# Antibody mutations against a bacterial tautomerase-like protein

The target was a bacterial 4-oxalocrotonate tautomerase-like domain-containing protein.

Target sequence: MPHVIVKLYPGRSEQQKQALAKALTEAVMHTLNSAEDSVSVGIEDVAANDWTAKVYGPDIVDKAATIYKKPGYEPQ

Starting antibody Fv, with VH and VL each numbered sequentially: VH: QVQLVQSGAEVKKPGSSVKVSCKASGGTLYNYEVSWVRQAPGQGLEWMGGILPIIDVANYAQKFQGRVTITADESTSTAYMELSSLRSEDTAVYYCARKEGLLPGEPLSVIWGQGTMVTVSS VL: DIQMTQSPSTLSASVGDRVTITCRASQSISSYLAWYQQKPGKAPKLLIYKASSLQSGVPSRFSGSGSGTEFTLTISSLQPDDFATYYCQQYLYVLYTFGGGTKVEIK

Here is the predicted structure of the unmutated complex.
């Protein structure tokens, strides 16, 4: 039951988000051989001022062992 | 108006290899799934494998694992299927197909190539 | 791999007959089943997707039903253009699989 979570700064259109969800679903299906209906994709806008507290800290630093591709940036 | 145009018929000897091409005209293959399906004379359709070119991930039916290689070239909008160690049982028409609409609520769209006859005889 | 068992393998019918073709999956495929029509020397043509949704341009005499493991394709009144071979295909998993086909022949 793969669940993909994308967090990003606000400003992307609904069409871009729908296209991204489709592409991520297909990538999971092809790479992991998952059934289409087993895959879910959430896309969450996070304000830039909240990024470190809501994303970088809890999802990247605290879960460093789960990071398979590291960010090329550091937060303020 | 997308068309898939496949390479021409081939006659091959047992033990050799064949590489069939599938070129998209009036569109692209890059962000679409491309499957290869074969049909021996008088027989049913048999899915061989497929590729999602944008992530360059191919999957193969177990029957063909180790003998088939499916690739795609983004610059030419062309997919390829190579089958090695040919036997007489590999005599078939080989089709490529481009699929879209796998997600719920989307119409499935399938565009087929015209087929390529591969004859394996001694 | 999901095996698709299609029956009958051959069916003889007359113009105007109601024709039913069945397809059984070895495990649940939800509603991710497609039906194709193929005539000799031609590539297959998609008729029905998602078990019951009619593809644009396909005559309304074609219908599909089913979910889970059992599916049917029905032709309500067979026409001369419908003598062909029909295939089901599951597309829930990337390793797609076809049924063995049903040849519909003139009686």
């Amino acid at each position: 039951m793969p669940h993909v979570i994308v967090k990003l700064y606000p400003g992307r259109s609904e069409q871009q988000k729908q296209a991204l969800a489709k592409a991520l679903t297909e990538a999971v299906m092809h790479t992991l051989n998952s059934a289409e209906d087993s895959v879910s994709v959430g896309i969450e806008d996070v304000a830039a001022n909240d990024w470190t507290a809501k994303v970088y800290g809890p999802d990247i630093v605290d879960k460093a062992a789960t990071i398979y591709k590291k960010p090329g940036y550091e937060p303020q | 108006q997308v068309q898939l145009v496949q390479s021409g018929a081939e006659v091959k000897k047992p033990g050799s290899s064949v590489k069939v091409s599938c070129k998209a005209s009036g569109g692209t293959l890059y962000n679409y799934e491309v499957s290869w399906v074969r049909q021996a004379p008088g027989q049913g359709l048999e899915w061989m494998g497929g590729i999602l070119p944008i992530i360059d991930v191919a999957n193969y039916a177990q029957k063909f694992q180790g003998r088939v290689t499916i690739t795609a070239d983004e610059s030419t909008s062309t997919a390829y299927m190579e089958l090695s160690s040919l036997r007489s049982e590999d005599t078939a028409v080989y089709y490529c197909a481009r699929k879209e609409g796998l997600l719920p609520g989307e119409p499935l769209s399938v565009i087929w190539g015209q087929g390529t006859m591969v004859t394996v005889s001694s | 791999d999901i095996q698709m068992t299609q029956s009958p393998s051959t069916l003889s019918a007359s113009v105007g007959d109601r024709v039913t073709i069945t397809c059984r999956a070895s495990q649940s495929i939800s509603s991710y089943l497609a039906w194709y029509q193929q005539k000799p020397g031609k590539a297959p043509k998609l008729l029905i997707y998602k078990a019951s949704s009619l593809q644009s341009g396909v005559p309304s005499r074609f219908s599909g039903s089913g979910s889970g493991t059992e599916f049917t394709l029905t032709i309500s009144s067979l026409q001369p253009d419908d003598f062909a071979t029909y295939y089901c295909q599951q597309y829930l998993y990337v390793l797609y699989t076809f049924g063995g086909g049903t040849k519909v022949e003139i009686k």

All structures and binding outcomes here were predicted by computation, and none was measured.

## The VL CDR3 loop

The first mutant changed Y to W at position 93 of VL, and was predicted to weaken binding relative to the starting design. Neither antibody could be placed on the target with confidence, so there were no reliable contacts to explain the difference. Tryptophan keeps an aromatic side chain but adds bulk, and nothing here showed how that bulk was received. The starting design remained the parent, the best design so far and the one on which the next mutation was made.

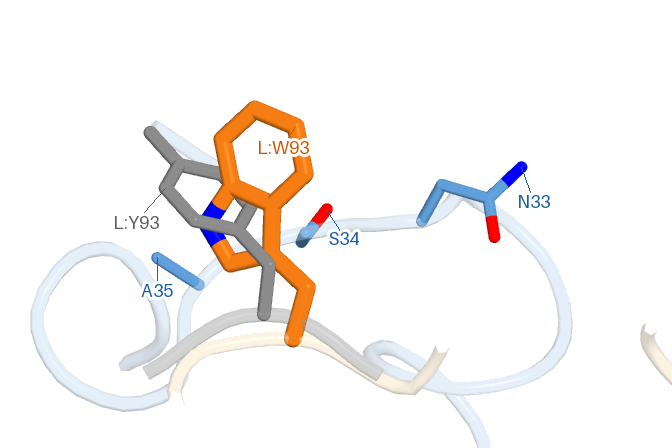
Y to W at VL position 93 is shown with target N33, S34 and A35, with the old side chain in gray, the new one in orange and target residues in blue. Here and below, any dashes link polar atoms that lie close in one sampled model; the description keeps to bonds found in a majority of the models.

Changing L to T at position 95 of VL made the antibody more likely to bind, by the model. Where the parent had lacked a dependable pose, this mutant had one, with T95 just grazing N33 in a target loop. Threonine is smaller and more polar than leucine, which may suit a place beside an asparagine. So light a touch hardly explained the gain, however, and removing the leucine may have mattered as much as adding the threonine. This mutant became the parent.

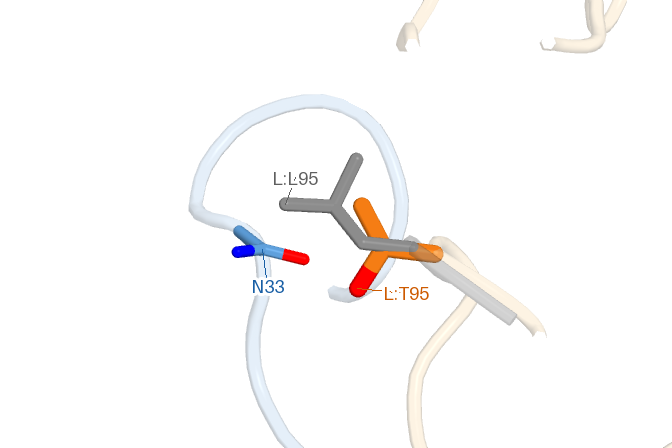
L to T at VL position 95 is shown with target N33.

A mutation of L to N at position 92 of VL was predicted to weaken binding. In the parent, L92 lay against target A35 and D37, and its backbone formed a hydrogen bond with the backbone of target E36. With asparagine, the model no longer settled on a trustworthy pose. Although the two side chains are similar in size, a polar amide is a poor substitute for leucine against the methyl group of an alanine. The nonpolar contact may also have helped hold the backbones together. L92 was retained.

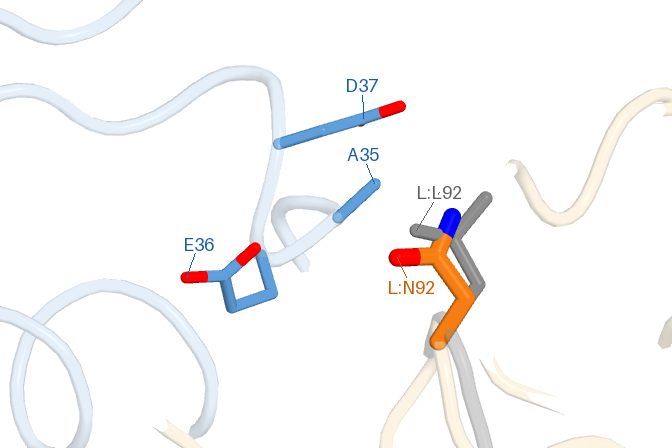
L to N at VL position 92 is shown with target A35, E36 and D37.

## The CDR3 loops of VH and VL

Replacing G with S at position 105 of VH was predicted to strengthen binding greatly. The glycine had made no consistent contact with the target, whereas S105 hydrogen-bonded to target E36 through both its backbone and its side chain. A backbone amide and a small hydroxyl group are well suited to donating hydrogen bonds to a carboxylate, and serine also leaves a loop less flexible than glycine does.

The pose shifted as well. VH L102, L103 and P104 came to rest on the target's helical residues K22, E26 and M29, respectively. Meanwhile, VH E100 gave up its salt bridge to target K22, and VL Y32 lost its hydrogen bond and packing with target E36. The benefit therefore probably came from a reseating of VH CDR3 as well as from the serine's own bonds. S105 was carried forward with VL T95.

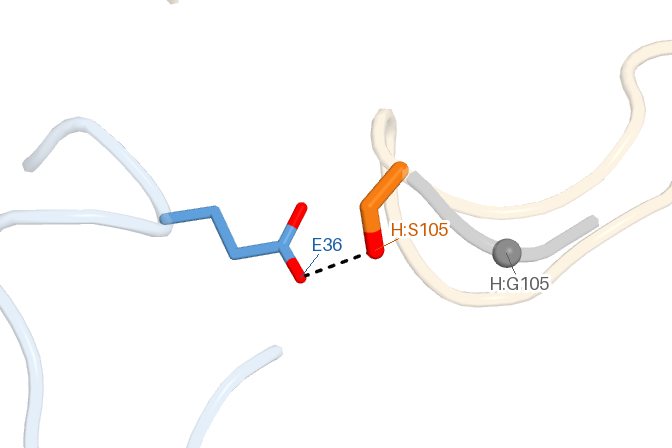
G to S at VH position 105 is shown with target E36, with the old binder superimposed on the new pose.

With Y changed to Q at position 93 of VL, the antibody was less likely to bind, by the model. The tyrosine had spread across target N33, S34 and A35. Glutamine kept only N33, packing against it and forming a hydrogen bond to its backbone. VL T95 also gained packing and a backbone hydrogen bond with that asparagine, while VH L52 lost contact with target E26. The new polar bonds apparently did not repay the lost packing, a reminder that adding hydrogen bonds need not improve an interface. The parent kept Y93.

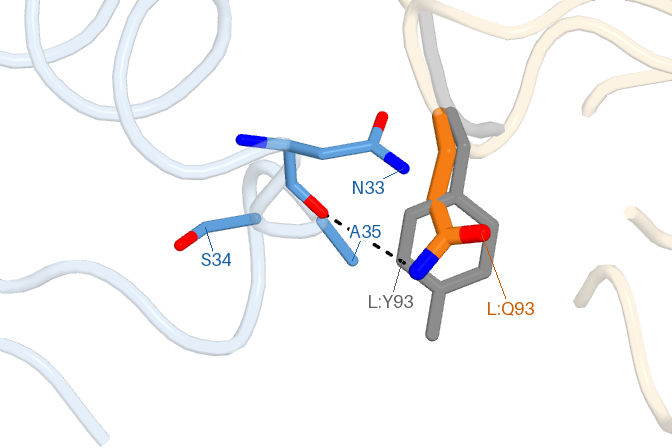
Y to Q at VL position 93 is shown with target N33, S34 and A35.

A change of Y to L at position 93 of VL left predicted binding about the same. Leucine lost the contact with target S34 but still covered N33 and A35, and VL Y32 gained a hydrogen bond to target D37. Set beside the glutamine result, this suggested that nonpolar packing reaching as far as A35 mattered more than the tyrosine's ring or hydroxyl group. With no clear advantage, the mutation was not adopted.

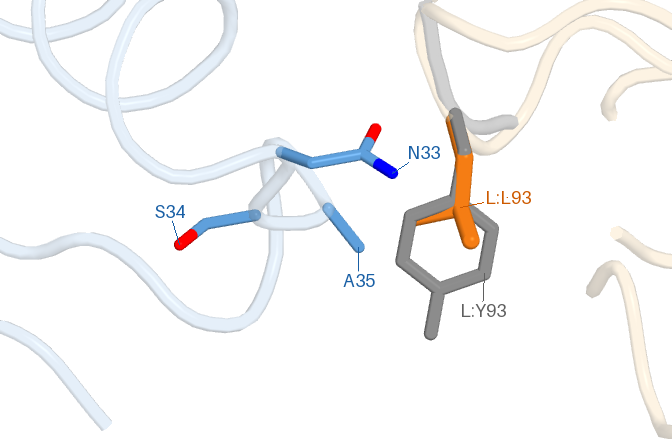
Y to L at VL position 93 is shown with target N33, S34 and A35.

The mutant with L changed to V at position 102 of VH was predicted to bind more strongly than the parent. Both side chains in this CDR3 position packed against target K22 and E26, which lie a turn apart on a helix. Though charged at their tips, lysine and glutamate have hydrocarbon stems on which a nonpolar residue can rest. Valine, shorter and branched close to the backbone, may have fitted there more neatly or steadied the loop, but the unchanged contacts did not reveal the reason. V102 joined VH S105 and VL T95 in the new parent.

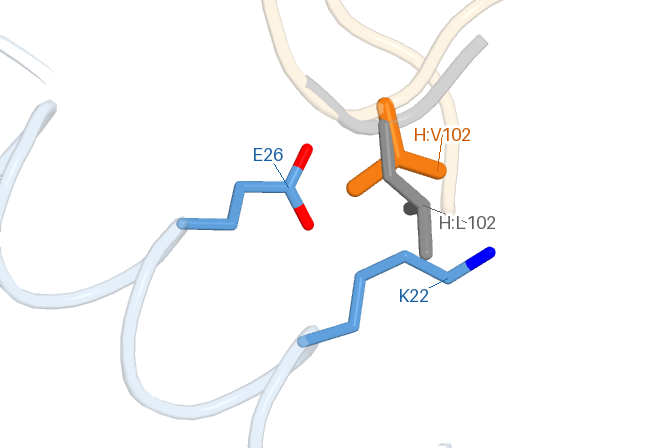
L to V at VH position 102 is shown with target K22 and E26.

On this parent, Y to L at position 93 of VL again made no appreciable difference to predicted binding. As before, leucine held on to target N33 and A35 and let go of S34. The accompanying gain was different, a hydrogen bond from VH E33 to target H30. A similar result on two backgrounds supported the view that leucine was an acceptable alternative here, but the tyrosine stayed.

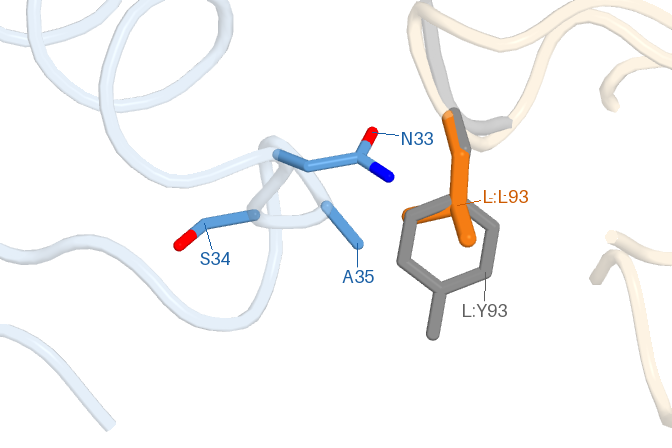
Y to L at VL position 93 is shown with target N33, S34 and A35.

Mutating L to E at position 108 of VH had essentially no effect on predicted binding. This part of CDR3 had no persistent contact with the target in either form, although VL Y32 picked up some packing against target D37. Exchanging a nonpolar side chain for a charged one is a big chemical step, and it was probably tolerated because the position lay outside the contact surface. The parent was unchanged.

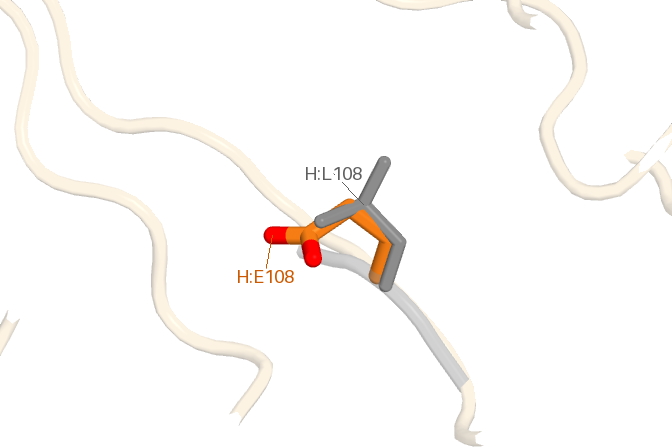
L to E at VH position 108 is shown, with no target residue near enough to draw.

Next door, S to N at position 109 of VH left the antibody about as likely to bind, by the model. Neither small polar residue engaged the target steadily, so the amide had no evident partner there. The hydrogen bond between VH E33 and target H30 appeared in this mutant too, again without a net benefit. S109 was kept.

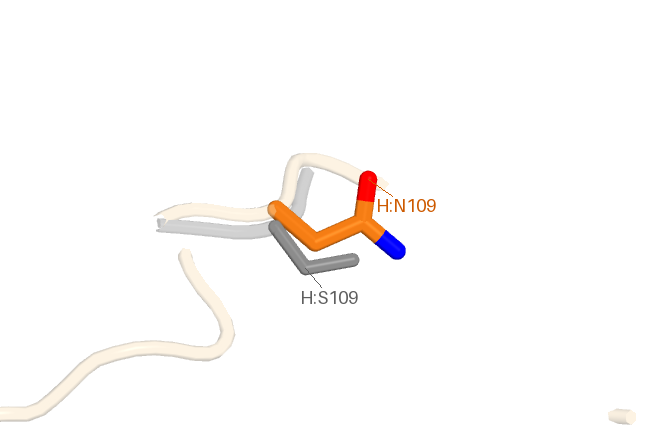
S to N at VH position 109 is shown, with no target residue near enough to draw.

## VH CDR2 and CDR3 along the target's helices

Substituting L with F at position 52 of VH was predicted to weaken binding. Like the leucine, the phenylalanine packed on target E26 and H30 from its place in CDR2. The losses were elsewhere, as VH V102 and E106 both stopped packing against target K22. A plausible reading is that the larger, rigid ring changed how the helix sat against the antibody and drew K22 away from CDR3. L52 remained in the parent.

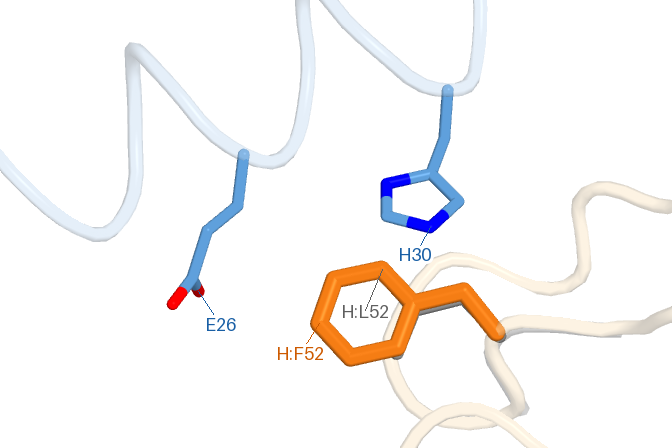
L to F at VH position 52 is shown with target E26 and H30.

Changing S to K at position 105 of VH made the antibody far less likely to bind, by the model. The serine's hydrogen bonds to target E36 disappeared, and the lysine found no stable contact in their place. The pose moved, and VH V102 lost its packing on target K22. A positive charge might seem a natural match for a glutamate, but lysine carries it at the end of a long, flexible chain. This site appeared to need a hydrogen-bond donor close to the backbone. The mutation was discarded.

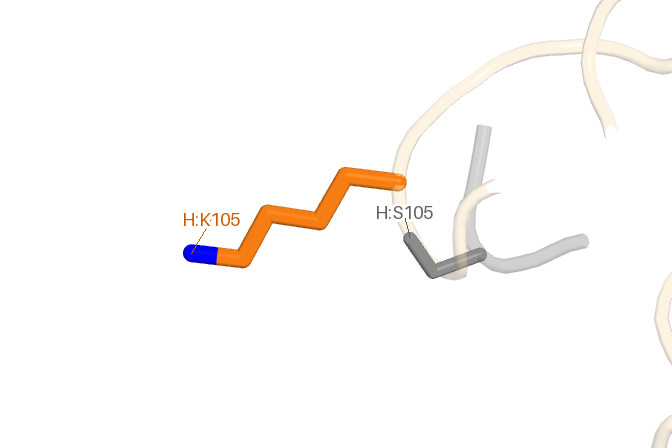
S to K at VH position 105 is shown with the old binder superimposed on the new pose and no target residue near enough to draw.

The mutation of L to Y at position 52 of VH was also predicted to weaken binding. Tyrosine preserved the packing on target E26 and H30 and added a hydrogen bond to E26. Yet VH V102 and E106 again lost their packing on target K22, and VH E106 now lay close to target E26, bringing negative charges together. Since both aromatic residues cost the same K22 contacts, ring bulk was the likeliest shared cause, and the hydroxyl group did not make up for it. The parent kept its leucine.

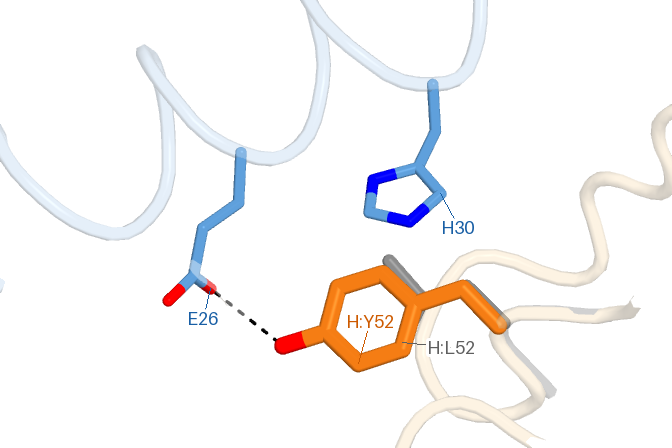
L to Y at VH position 52 is shown with target E26 and H30.

With S changed to T at position 105 of VH, binding was predicted to weaken, though less severely than with lysine. Threonine reproduced the serine's backbone and side-chain hydrogen bonds to target E36 and added packing against it, so the contacts alone did not explain the decline. Its extra methyl group may have crowded the site or strained the loop. Of glycine, serine, lysine and threonine, the predictions favored serine, which was retained.

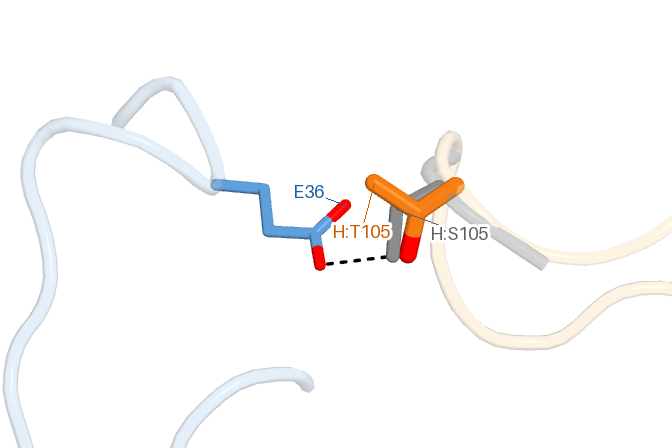
S to T at VH position 105 is shown with target E36.

## VL CDR3 and CDR1 around the target loop

Made on the current parent, Y to W at position 93 of VL was predicted to weaken binding sharply. Tryptophan touched the same target residues as tyrosine, N33, S34 and A35, and VH E33 gained a hydrogen bond to target H30. Nothing in those contacts accounted for so large a drop. Because tryptophan had also fared worse in the starting design, while leucine was tolerated, the double ring may simply have been too big to sit well on this loop. Y93 stayed.

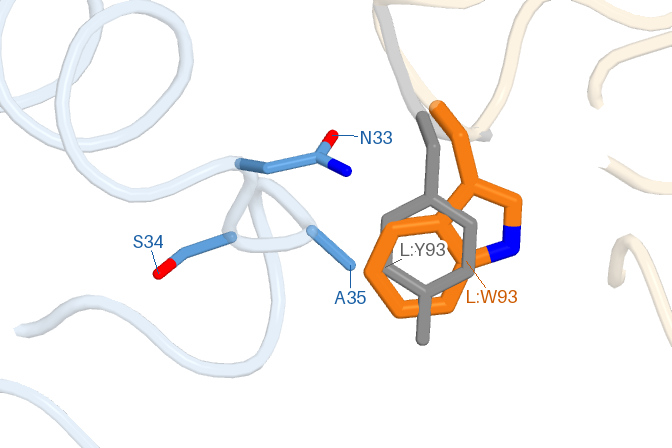
Y to W at VL position 93 is shown with target N33, S34 and A35.

A mutation of S to G at position 30 of VL left predicted binding little changed. The serine, in CDR1, had only brushed target D37, and glycine made no lasting contact at all. So marginal a contact at the rim of the interface seemed to contribute little. The mutation was not carried forward.

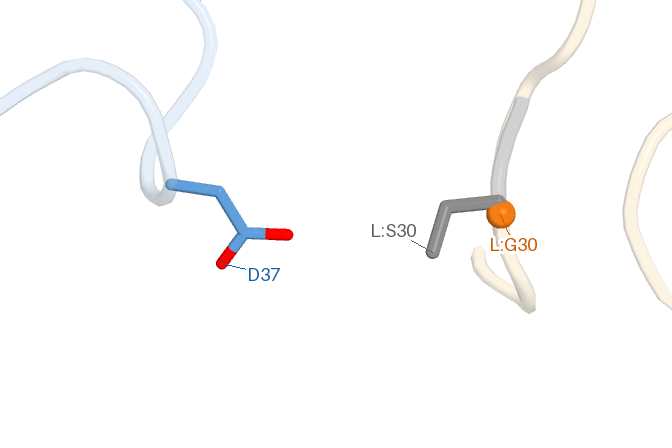
S to G at VL position 30 is shown with target D37.

## The whole interface

The best design carried L to T at position 95 of VL, G to S at position 105 of VH, and L to V at position 102 of VH. It was predicted to bind far more strongly than the starting antibody, although its modelled interface was only moderately confident.

Final sequence: VH: QVQLVQSGAEVKKPGSSVKVSCKASGGTLYNYEVSWVRQAPGQGLEWMGGILPIIDVANYAQKFQGRVTITADESTSTAYMELSSLRSEDTAVYYCARKEGVLPSEPLSVIWGQGTMVTVSS VL: DIQMTQSPSTLSASVGDRVTITCRASQSISSYLAWYQQKPGKAPKLLIYKASSLQSGVPSRFSGSGSGTEFTLTISSLQPDDFATYYCQQYLYVTYTFGGGTKVEIK

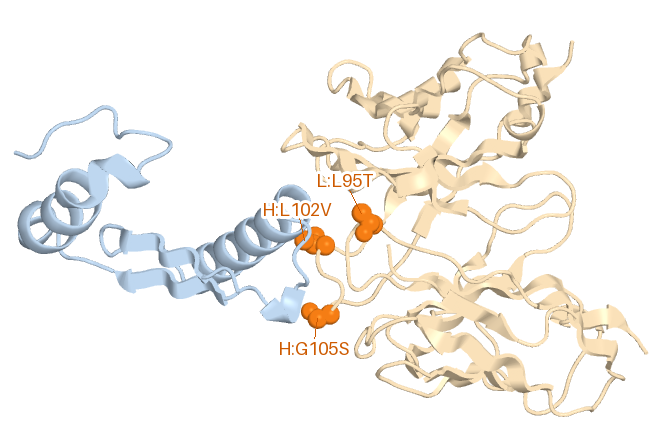
The final complex is shown with the target in pale blue, the antibody in pale orange and the side chains that differ from the start as orange spheres.

In this model, VH CDR3 carried the center of the interface. V102 rested on target K22 and E26, L103 on K22, T25, E26 and E36, and P104 on M29 and E36. VH S105 hydrogen-bonded to target E36, and VH E106 formed a salt bridge with target K22. Farther along the helix, VH L52 packed on target E26 and H30, VH I55 on A27, and VH E33 and V57 on H30, whose backbone formed a hydrogen bond with VH N59. VL covered the adjoining loop and its flanks, with V94 on target M29, H30 and N33, Y93 on N33 through A35, L92 on A35, and Y32 hydrogen-bonded to D37.

For this target, the predictions favored compact nonpolar side chains against the helix, with valine at VH 102 and leucine at VH 52, and a serine at VH 105 to meet target E36. Along the target loop, they favored leucine at VL 92, tyrosine or leucine at VL 93, and threonine over leucine at VL 95. The mutations tried at VH 108, VH 109 and VL 30 offered little. The predictions argued against aromatic rings at VH 52, lysine or even threonine at VH 105, tryptophan at VL 93, and polar amides at VL 92 or 93, where packing on the target loop appeared to count for more than an added hydrogen bond.